The target was a DUF985 domain-containing protein from Acidithiobacillus.

Target sequence: MVYREHPPARSNTFMSAQSKSIIQHLNLTTHPEGGWYRRLFCADSQISTPRGMRPTRTSIYYLLEHGQQSCWHVILSTEIWHFYAGGPLELVTYNPVTQQVQQRVLGDDREAGQLRRAVVPGKVWQCARSLGPYALLVCDVAPGFDFADFQFVRDIPDAQRHFQGEMAALQCFW

Starting binder sequence: SNENMKKFLERMKKYLEMMAEHYEENFGDGKDLDDDPEKKEVARDYREQYEHLLKRYKRLKREYEQ

A model of the two together, with the target as the first chain:
Amino acid sequence: MVYREHPPARSNTFMSAQSKSIIQHLNLTTHPEGGWYRRLFCADSQISTPRGMRPTRTSIYYLLEHGQQSCWHVILSTEIWHFYAGGPLELVTYNPVTQQVQQRVLGDDREAGQLRRAVVPGKVWQCARSLGPYALLVCDVAPGFDFADFQFVRDIPDAQRHFQGEMAALQCFW
Amino acid sequence: SNENMKKFLERMKKYLEMMAEHYEENFGDGKDLDDDPEKKEVARDYREQYEHLLKRYKRLKREYEQ
């Protein structure tokens, strides 16, 4: 699938009355990757990974307001984005081994081809933004999320070389 | 390798600093936490995530500097 650039919604972060209410009711906080989050669940059970023990699963609420983005980043576990409210949300992934770009739109308009869920395999680069006033999601990570497994793509050596061709327009998520 | 560990430590330090900044932005001096038990729990959970990363960073930094 060829990426198609959407009009940028970003000059300044815009908070809607709905997103302010959600942030307050769910006790969301700002997230280093961008947007707002709260950890919803962290499994008591553990699994051994090459980087040590991890919870078997973690889940968060994740909210992006108009003008916010989840900047290009990568984790080592599988992440599942579940659309919950608002949106739609643009999720872009890039596999740095195959150089394949994939764009998906999450939301509840099936006739427009919007998806309720998207799976991002470990080590695949990902970024996201809300195409509406806000987007609320639940993100599951298995084995569970740990910042030791997280990396902004801007911190990866030589990552900029990937931002040519189709990816050139996606540098806005840097 | 020694170079890979150095880069990993630098990244962990950067992310610890970012987490600390976000904690201050969201919870400040903690006065509002006394009025909201749920917000207090969220702050504790965030702090635990920060402290977990910090412990790993300090252990690996000591090993690297030996």
């Amino acid at each position: 699938m060829v990426y198609r650039e959407h009009p940028p919604a970003r000059s300044n972060t815009f908070m809607s009355a709905q997103s302010k209410s959600i942030i307050q009711h769910l006790n969301l906080t700002t997230h280093p990757e961008g947007g707002w989050y709260r950890r919803l669940f962290c499994a008591d059970s553990q699994i051994s990974t090459p980087r040590g023990m991890r919870p078997t699963r973690t889940s968060i609420y994740y909210l992006l307001e108009h003008g916010q983005q989840s900047c290009w980043h990568v984790i080592l576990s599988t992440e599942i984005w579940h659309f919950y409210a608002g949106g739609p949300l643009e999720l872009v992934t890039y596999n740095p081994v195959t150089q394949q770009v994939q764009q998906r739109v999450l939301g509840d308009d099936r006739e427009a081809g919007q998806l309720r869920r998207a799976v991002v395999p470990g080590k695949v680069w990902q970024c996201a933004r809300s195409l509406g006033p806000y987007a609320l999601l639940v993100c599951d990570v298995a084995p569970g999320f740990d910042f030791a497994d997280f990396q902004f793509v801007r911190d990866i050596p030589d990552a900029q070389r990937h931002f040519q061709g189709e990816m050139a327009a996606l540098q806005c998520f840097w | 390798s020694n170079e890979n560990m150095k880069k990993f430590l630098e990244r962990m330090k950067k992310y610890l600093e970012m987490m600390a900044e976000h904690y201050e932005e969201n919870f400040g001096d903690g006065k509002d936490l006394d009025d909201d038990p749920e917000k207090k729990e969220v702050a504790r959970d965030y702090r635990e995530q920060y402290e977990h990363l910090l412990k790993r960073y300090k252990r690996l930094k000591r090993e690297y500097e030996q």

All structures and outcomes were computed rather than measured, with each mutant's effect inferred from how its predicted interface scored.

The first mutant, F8L/L53E/R56V, was predicted to be strongly deleterious. In the starting binder, all three residues lay against target Ala148, and Leu53 also met target Phe147. The mutant could not be placed reliably on the target. A carboxylate on this nonpolar patch was a plausible cause, though L53E was not tested alone.

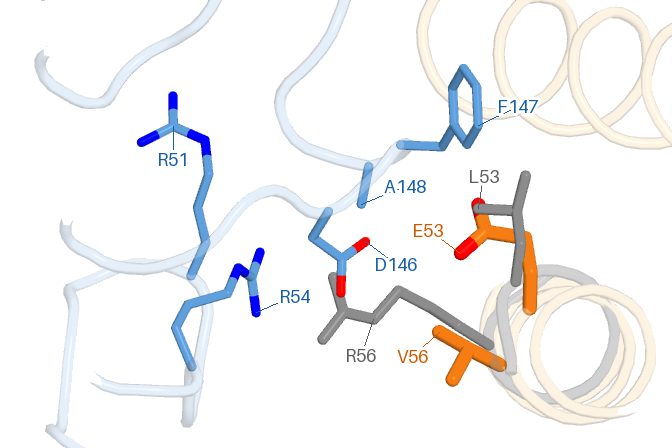
R56V and L53E overlaid on the earlier pose near target Arg51, Phe147 and Ala148, with old side chains gray, new ones orange and target residues blue. Here and below, any dashes link polar atoms that lie close in one sampled model; the discussion ignores those that don't recur across predictions.

Y15A/M18V/H22A was inferior to the starting design by the score. Binder Tyr15 had lain along target residues 150–152 and hydrogen-bonded to the target's Asp155 and Phe152 backbone, while binder Met18 and His22 covered target Pro32. Shortening all three probably removed too much contact surface, but no dependable pose emerged to show it.

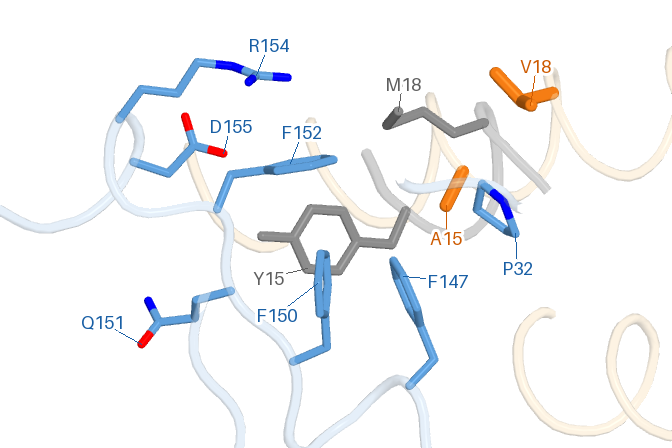
Y15A and M18V near target Pro32, Phe152 and Asp155.

H22A/N26P/H52D was predicted to be deleterious. Binder His22 and Asn26 had hydrogen-bonded to target Thr30, and binder His52 to target Asp146. The new pose was uncertain. Lost hydrogen bonds, a proline in the first helix and repulsion between aspartates could each have contributed.

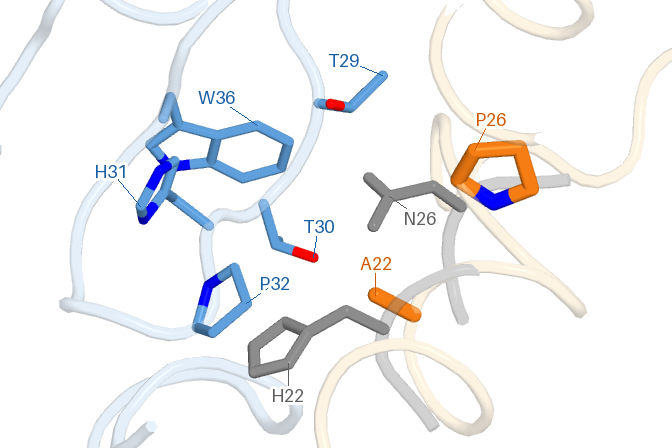
N26P and H22A near target Thr29, Thr30 and Pro32.

N4Q/K7R/R56Y was superior by the score and became the incumbent. Binder position 4 still made no steady contact, but Arg7 now reached target Pro157. Binder Tyr56 stayed against target Ala148, giving up a hydrogen bond to the target's Arg51 backbone while removing a positive charge near its Arg54. Either the reduced repulsion or the added contact may have helped.

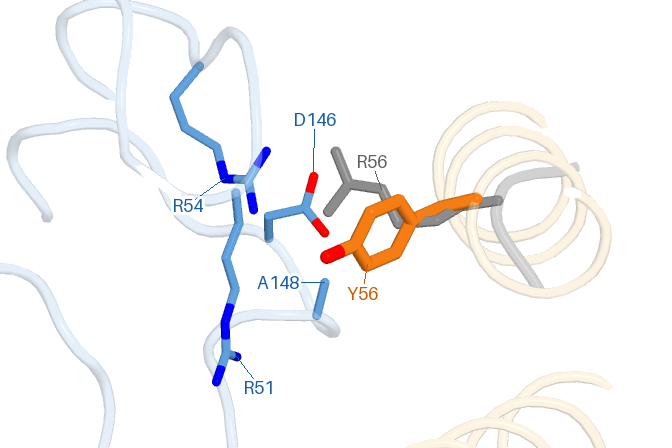
R56Y near target Arg51, Arg54 and Ala148.

Y15M/Y46H/H52Q was predicted to be beneficial, and all three mutations were carried forward. Binder Met15 lost the tyrosine's hydrogen bonds but settled among target Pro32, Phe147, Phe150 and Phe152, a cluster suited to a flexible, nonpolar side chain. Binder His46 remained against target Tyr37 and added a hydrogen bond to target Thr29, while binder Gln52 preserved the bond to target Asp146. Together these apparently outweighed a lost salt bridge from binder Lys14 to target Asp155.

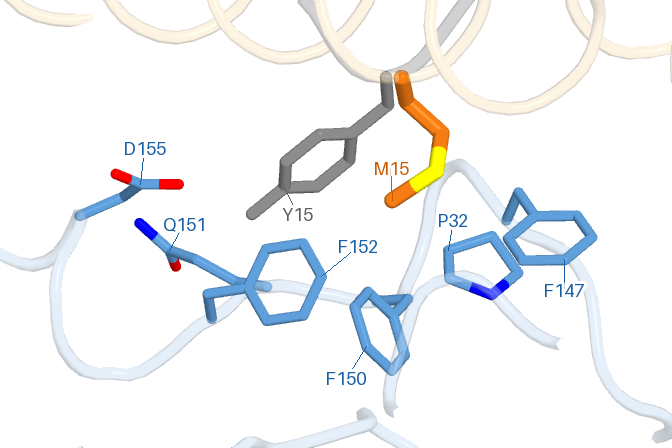
Y15M among target Pro32, Phe147, Phe150 and Phe152.

By the score, R11N/M12K/M15F was far inferior. Binder Phe15 touched the same cluster as the methionine, Asn11 exchanged target Gln151 for Asp155, and Lys12 hydrogen-bonded to the target backbone around Ala148. Farther away, binder Asn26 lost its bond to the target's Thr30 backbone, and binder His46 left target Thr29. The new contacts may have come at the cost of the overall fit.

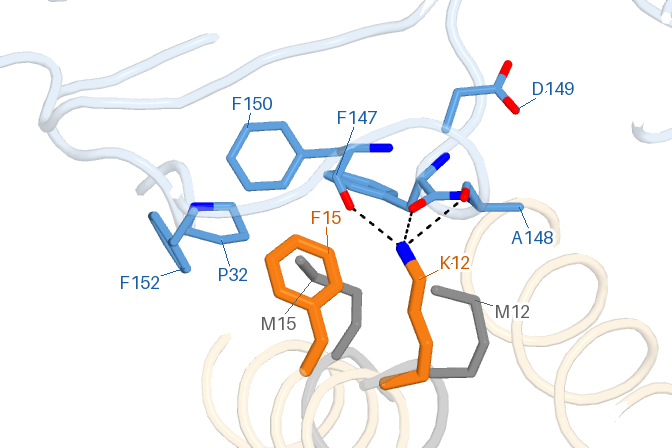
M15F and M12K near target Phe147, Ala148, Phe150 and Phe152.

For M15L/H22A/V42N, the predicted effect was deleterious. Binder Leu15 only grazed target Phe147 and Phe150, and binder Ala22 scarcely reached target Thr30. Binder Asn42 bonded to the backbone of target Asn27, but the salt bridge between binder Asp45 and target Arg39 disappeared. The combination seemed to loosen the contacts of both helices.

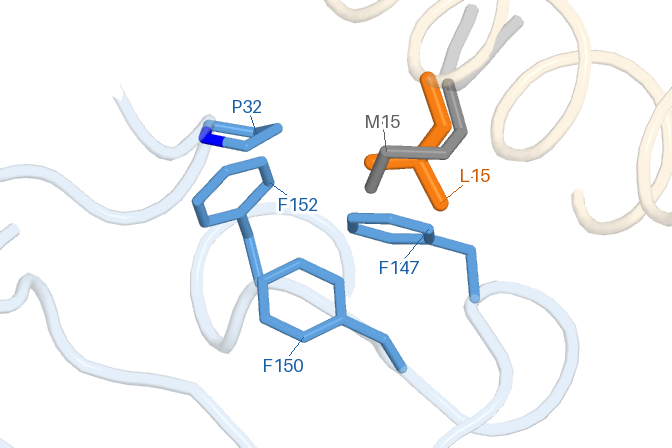
M15L near target Pro32, Phe147, Phe150 and Phe152.

F8K/E21K/H46L was predicted to be strongly deleterious. Neither new lysine made steady contact, and binder Leu46 only brushed target Thr29 and Tyr37, without the histidine's hydrogen bond. Binder Phe8 had sat near target Arg51, so a positive charge there may have been unwelcome.

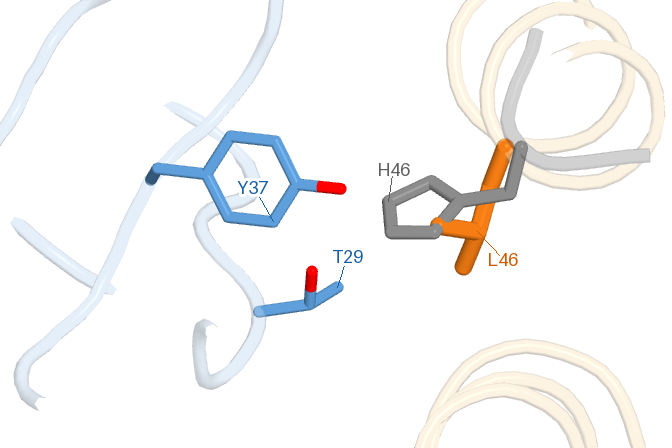
H46L beside target Thr29 and Tyr37.

F8E alone was predicted to be beneficial and joined the incumbent. The phenylalanine's marginal contact with target Arg51 and Ala148 gave way to a salt bridge with that arginine, which also gained a hydrogen bond from binder Tyr56. Binder Gln49 additionally reached target Phe147. A complementary charge apparently served this site better than a poorly engaged ring.

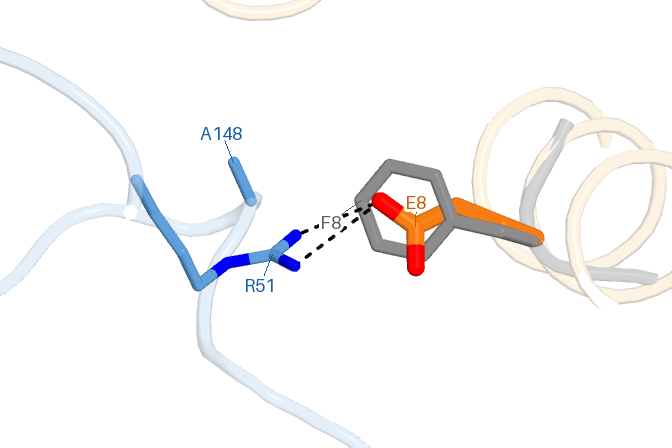
F8E beside target Arg51 and Ala148.

V42I was neutral by the score and was not kept. The larger side chain retained contact with target Arg38 and reached target Asn27, while binder Asp45 lost its close fit against target Arg39. These changes may have cancelled out.

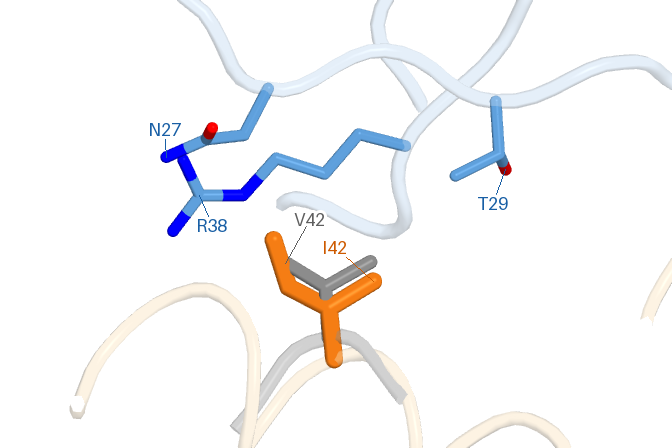
V42I near target Asn27, Thr29 and Arg38.

Q49M scored as far inferior to the incumbent. Methionine kept the glutamine's contacts with target Arg39 and Phe147 and even added target Tyr37, but binder Asp45 lost its salt bridge to that arginine. A polar residue at binder position 49 may have supported this charged pair, one helical turn away.

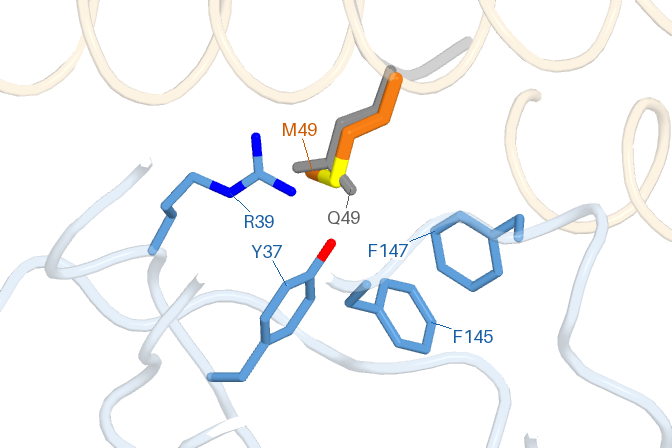
Q49M among target Tyr37, Arg39, Phe145 and Phe147.

The prediction for N26A was neutral, and the incumbent stood. Alanine still touched target Thr29 but could not reproduce the asparagine's hydrogen bonds to target Thr30. Binder His22 picked up a bond to that residue's backbone, perhaps compensating.

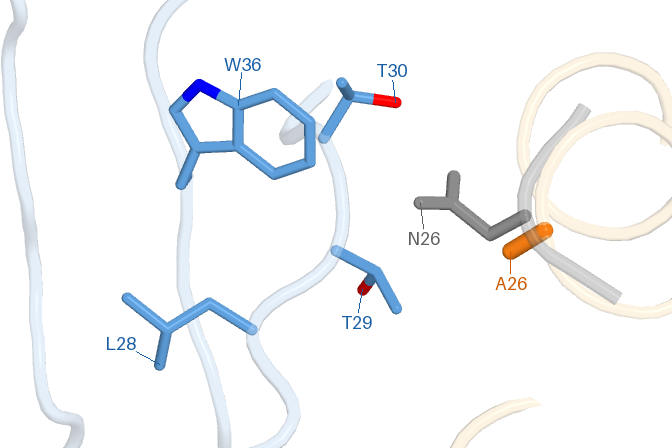
N26A beside target Thr29 and Thr30.

H46L on its own was predicted to be neutral and was not adopted. Leucine rested against target Thr29 and Tyr37, suggesting that nonpolar contact could replace the histidine's hydrogen bond. This pointed toward the lysines as the trouble in F8K/E21K/H46L, although the incumbent had since changed.

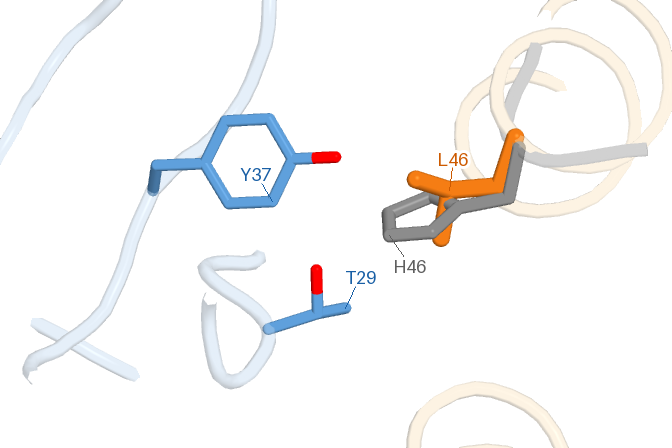
H46L as a single mutation, with target Thr29 and Tyr37.

R11F had a strongly deleterious predicted effect. Despite lying near the like charge of target Arg51, binder Arg11 had contacted target Gln151 and hydrogen-bonded to the backbone of target Phe150. A phenyl ring cannot supply that bond, which may explain the result, though the mutant gave no trustworthy pose.

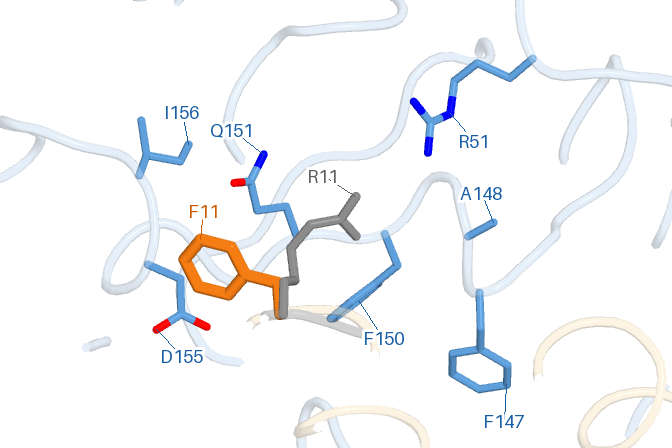
R11F overlaid on the earlier pose near target Arg51, Phe150 and Gln151.

The M18V/H22A/H46Y mutant was inferior by the score. Binder Val18 kept target Pro32 but lost Phe152, binder Ala22 hardly met target Thr30, and binder Tyr46 kept target Tyr37 but lost Thr29. A new salt bridge from binder Glu48 to target Arg39 apparently could not offset the thinner interface.

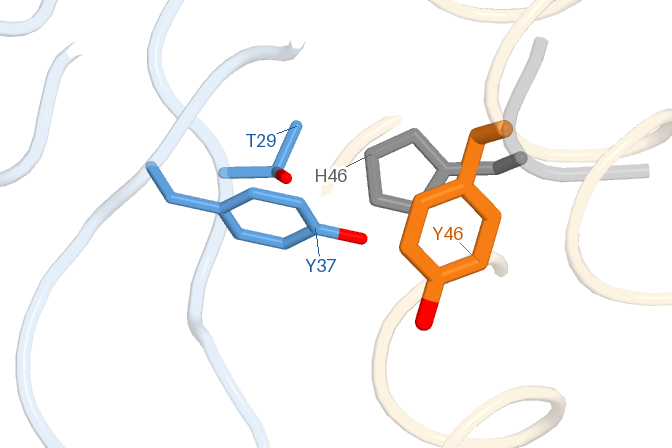
H46Y beside target Thr29 and Tyr37.

R7I/M12W/L53I was predicted to be highly deleterious. Binder Arg7 had touched target Pro157, binder Met12 had skimmed target Arg51 and Ala148, and binder Leu53 had covered target Phe147 and Ala148. A bulky tryptophan or β-branched isoleucine might have spoiled the fit, but without a reliable pose the cause remained unresolved.

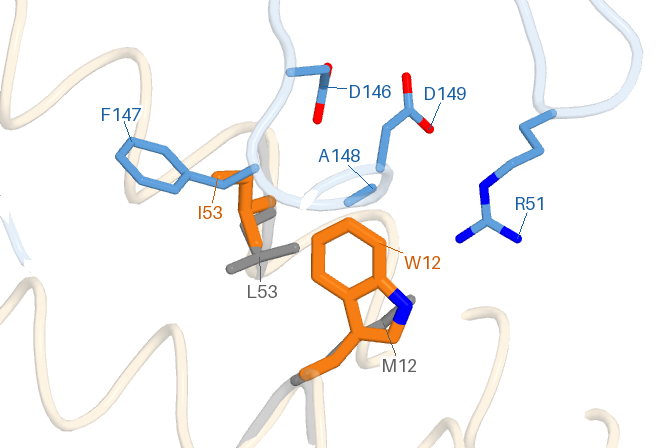
L53I and M12W overlaid on the earlier pose near target Arg51, Phe147 and Ala148.

M12I/E25R/V42A came out neutral by the score and was not retained. Binder positions 12 and 25 touched the target only lightly before and after, while Ala42 kept little contact with target Arg38. Binder His46 also lost its bond to target Thr29 and its contact with target Tyr37. The contacts did not explain why these losses were tolerated.

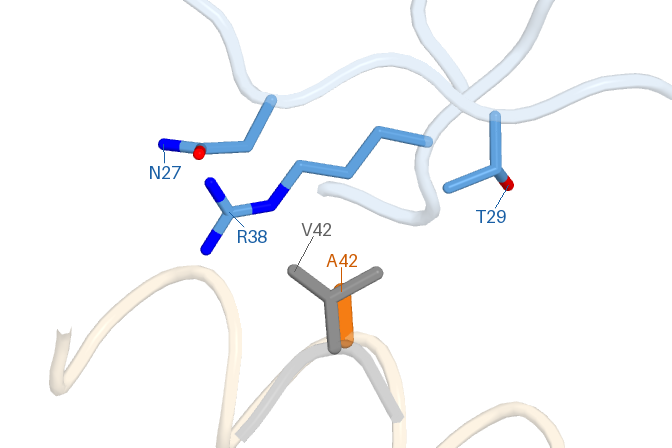
V42A near target Asn27, Thr29 and Arg38.

The best design overall carried N4Q, K7R, F8E, Y15M, Y46H, H52Q and R56Y. It was far superior to the start by the score, and its interface was predicted with confidence.

Final binder sequence: SNEQMKRELERMKKMLEMMAEHYEENFGDGKDLDDDPEKKEVARDHREQYEQLLKYYKRLKREYEQ

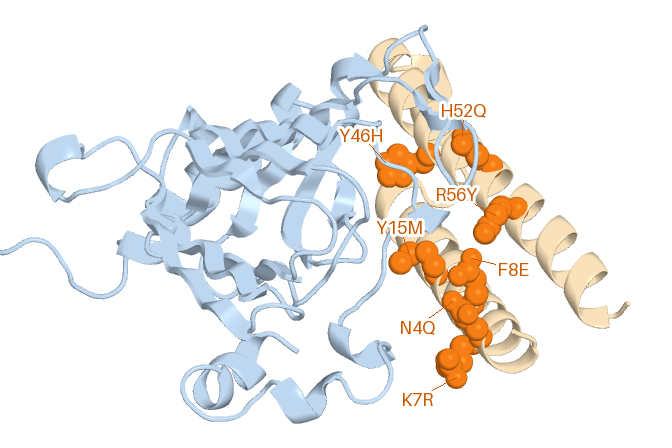
The final complex, with the target pale blue, the binder pale orange and side chains that differ from the start as orange spheres.

The predictions favored a nonpolar center, with binder Met15, Met18, Met19 and Leu53 covering the surface formed by target Pro32, Phe147, Ala148, Phe150 and Phe152. Around it, single mutations gave the clearest support for three polar binder residues: Glu8 opposite target Arg51, Arg11 bonding to the target backbone, and Gln49 beside the salt bridge from binder Asp45 to target Arg39. Binder Met15, Gln52 and Tyr56 were favored only as parts of combinations. Likewise, every mutant that removed binder His22, the partner of target Thr30 and Pro32, was inferior but carried other mutations too.

The binder was more tolerant at positions 26, 42 and 46, which accepted alanine, isoleucine and leucine, respectively. The predictions argued against nonpolar replacements for binder Arg11 or Gln49. Less directly, they disfavored a positive charge at binder position 8, a negative charge at 53, and shorter side chains at 15, 18 and 22.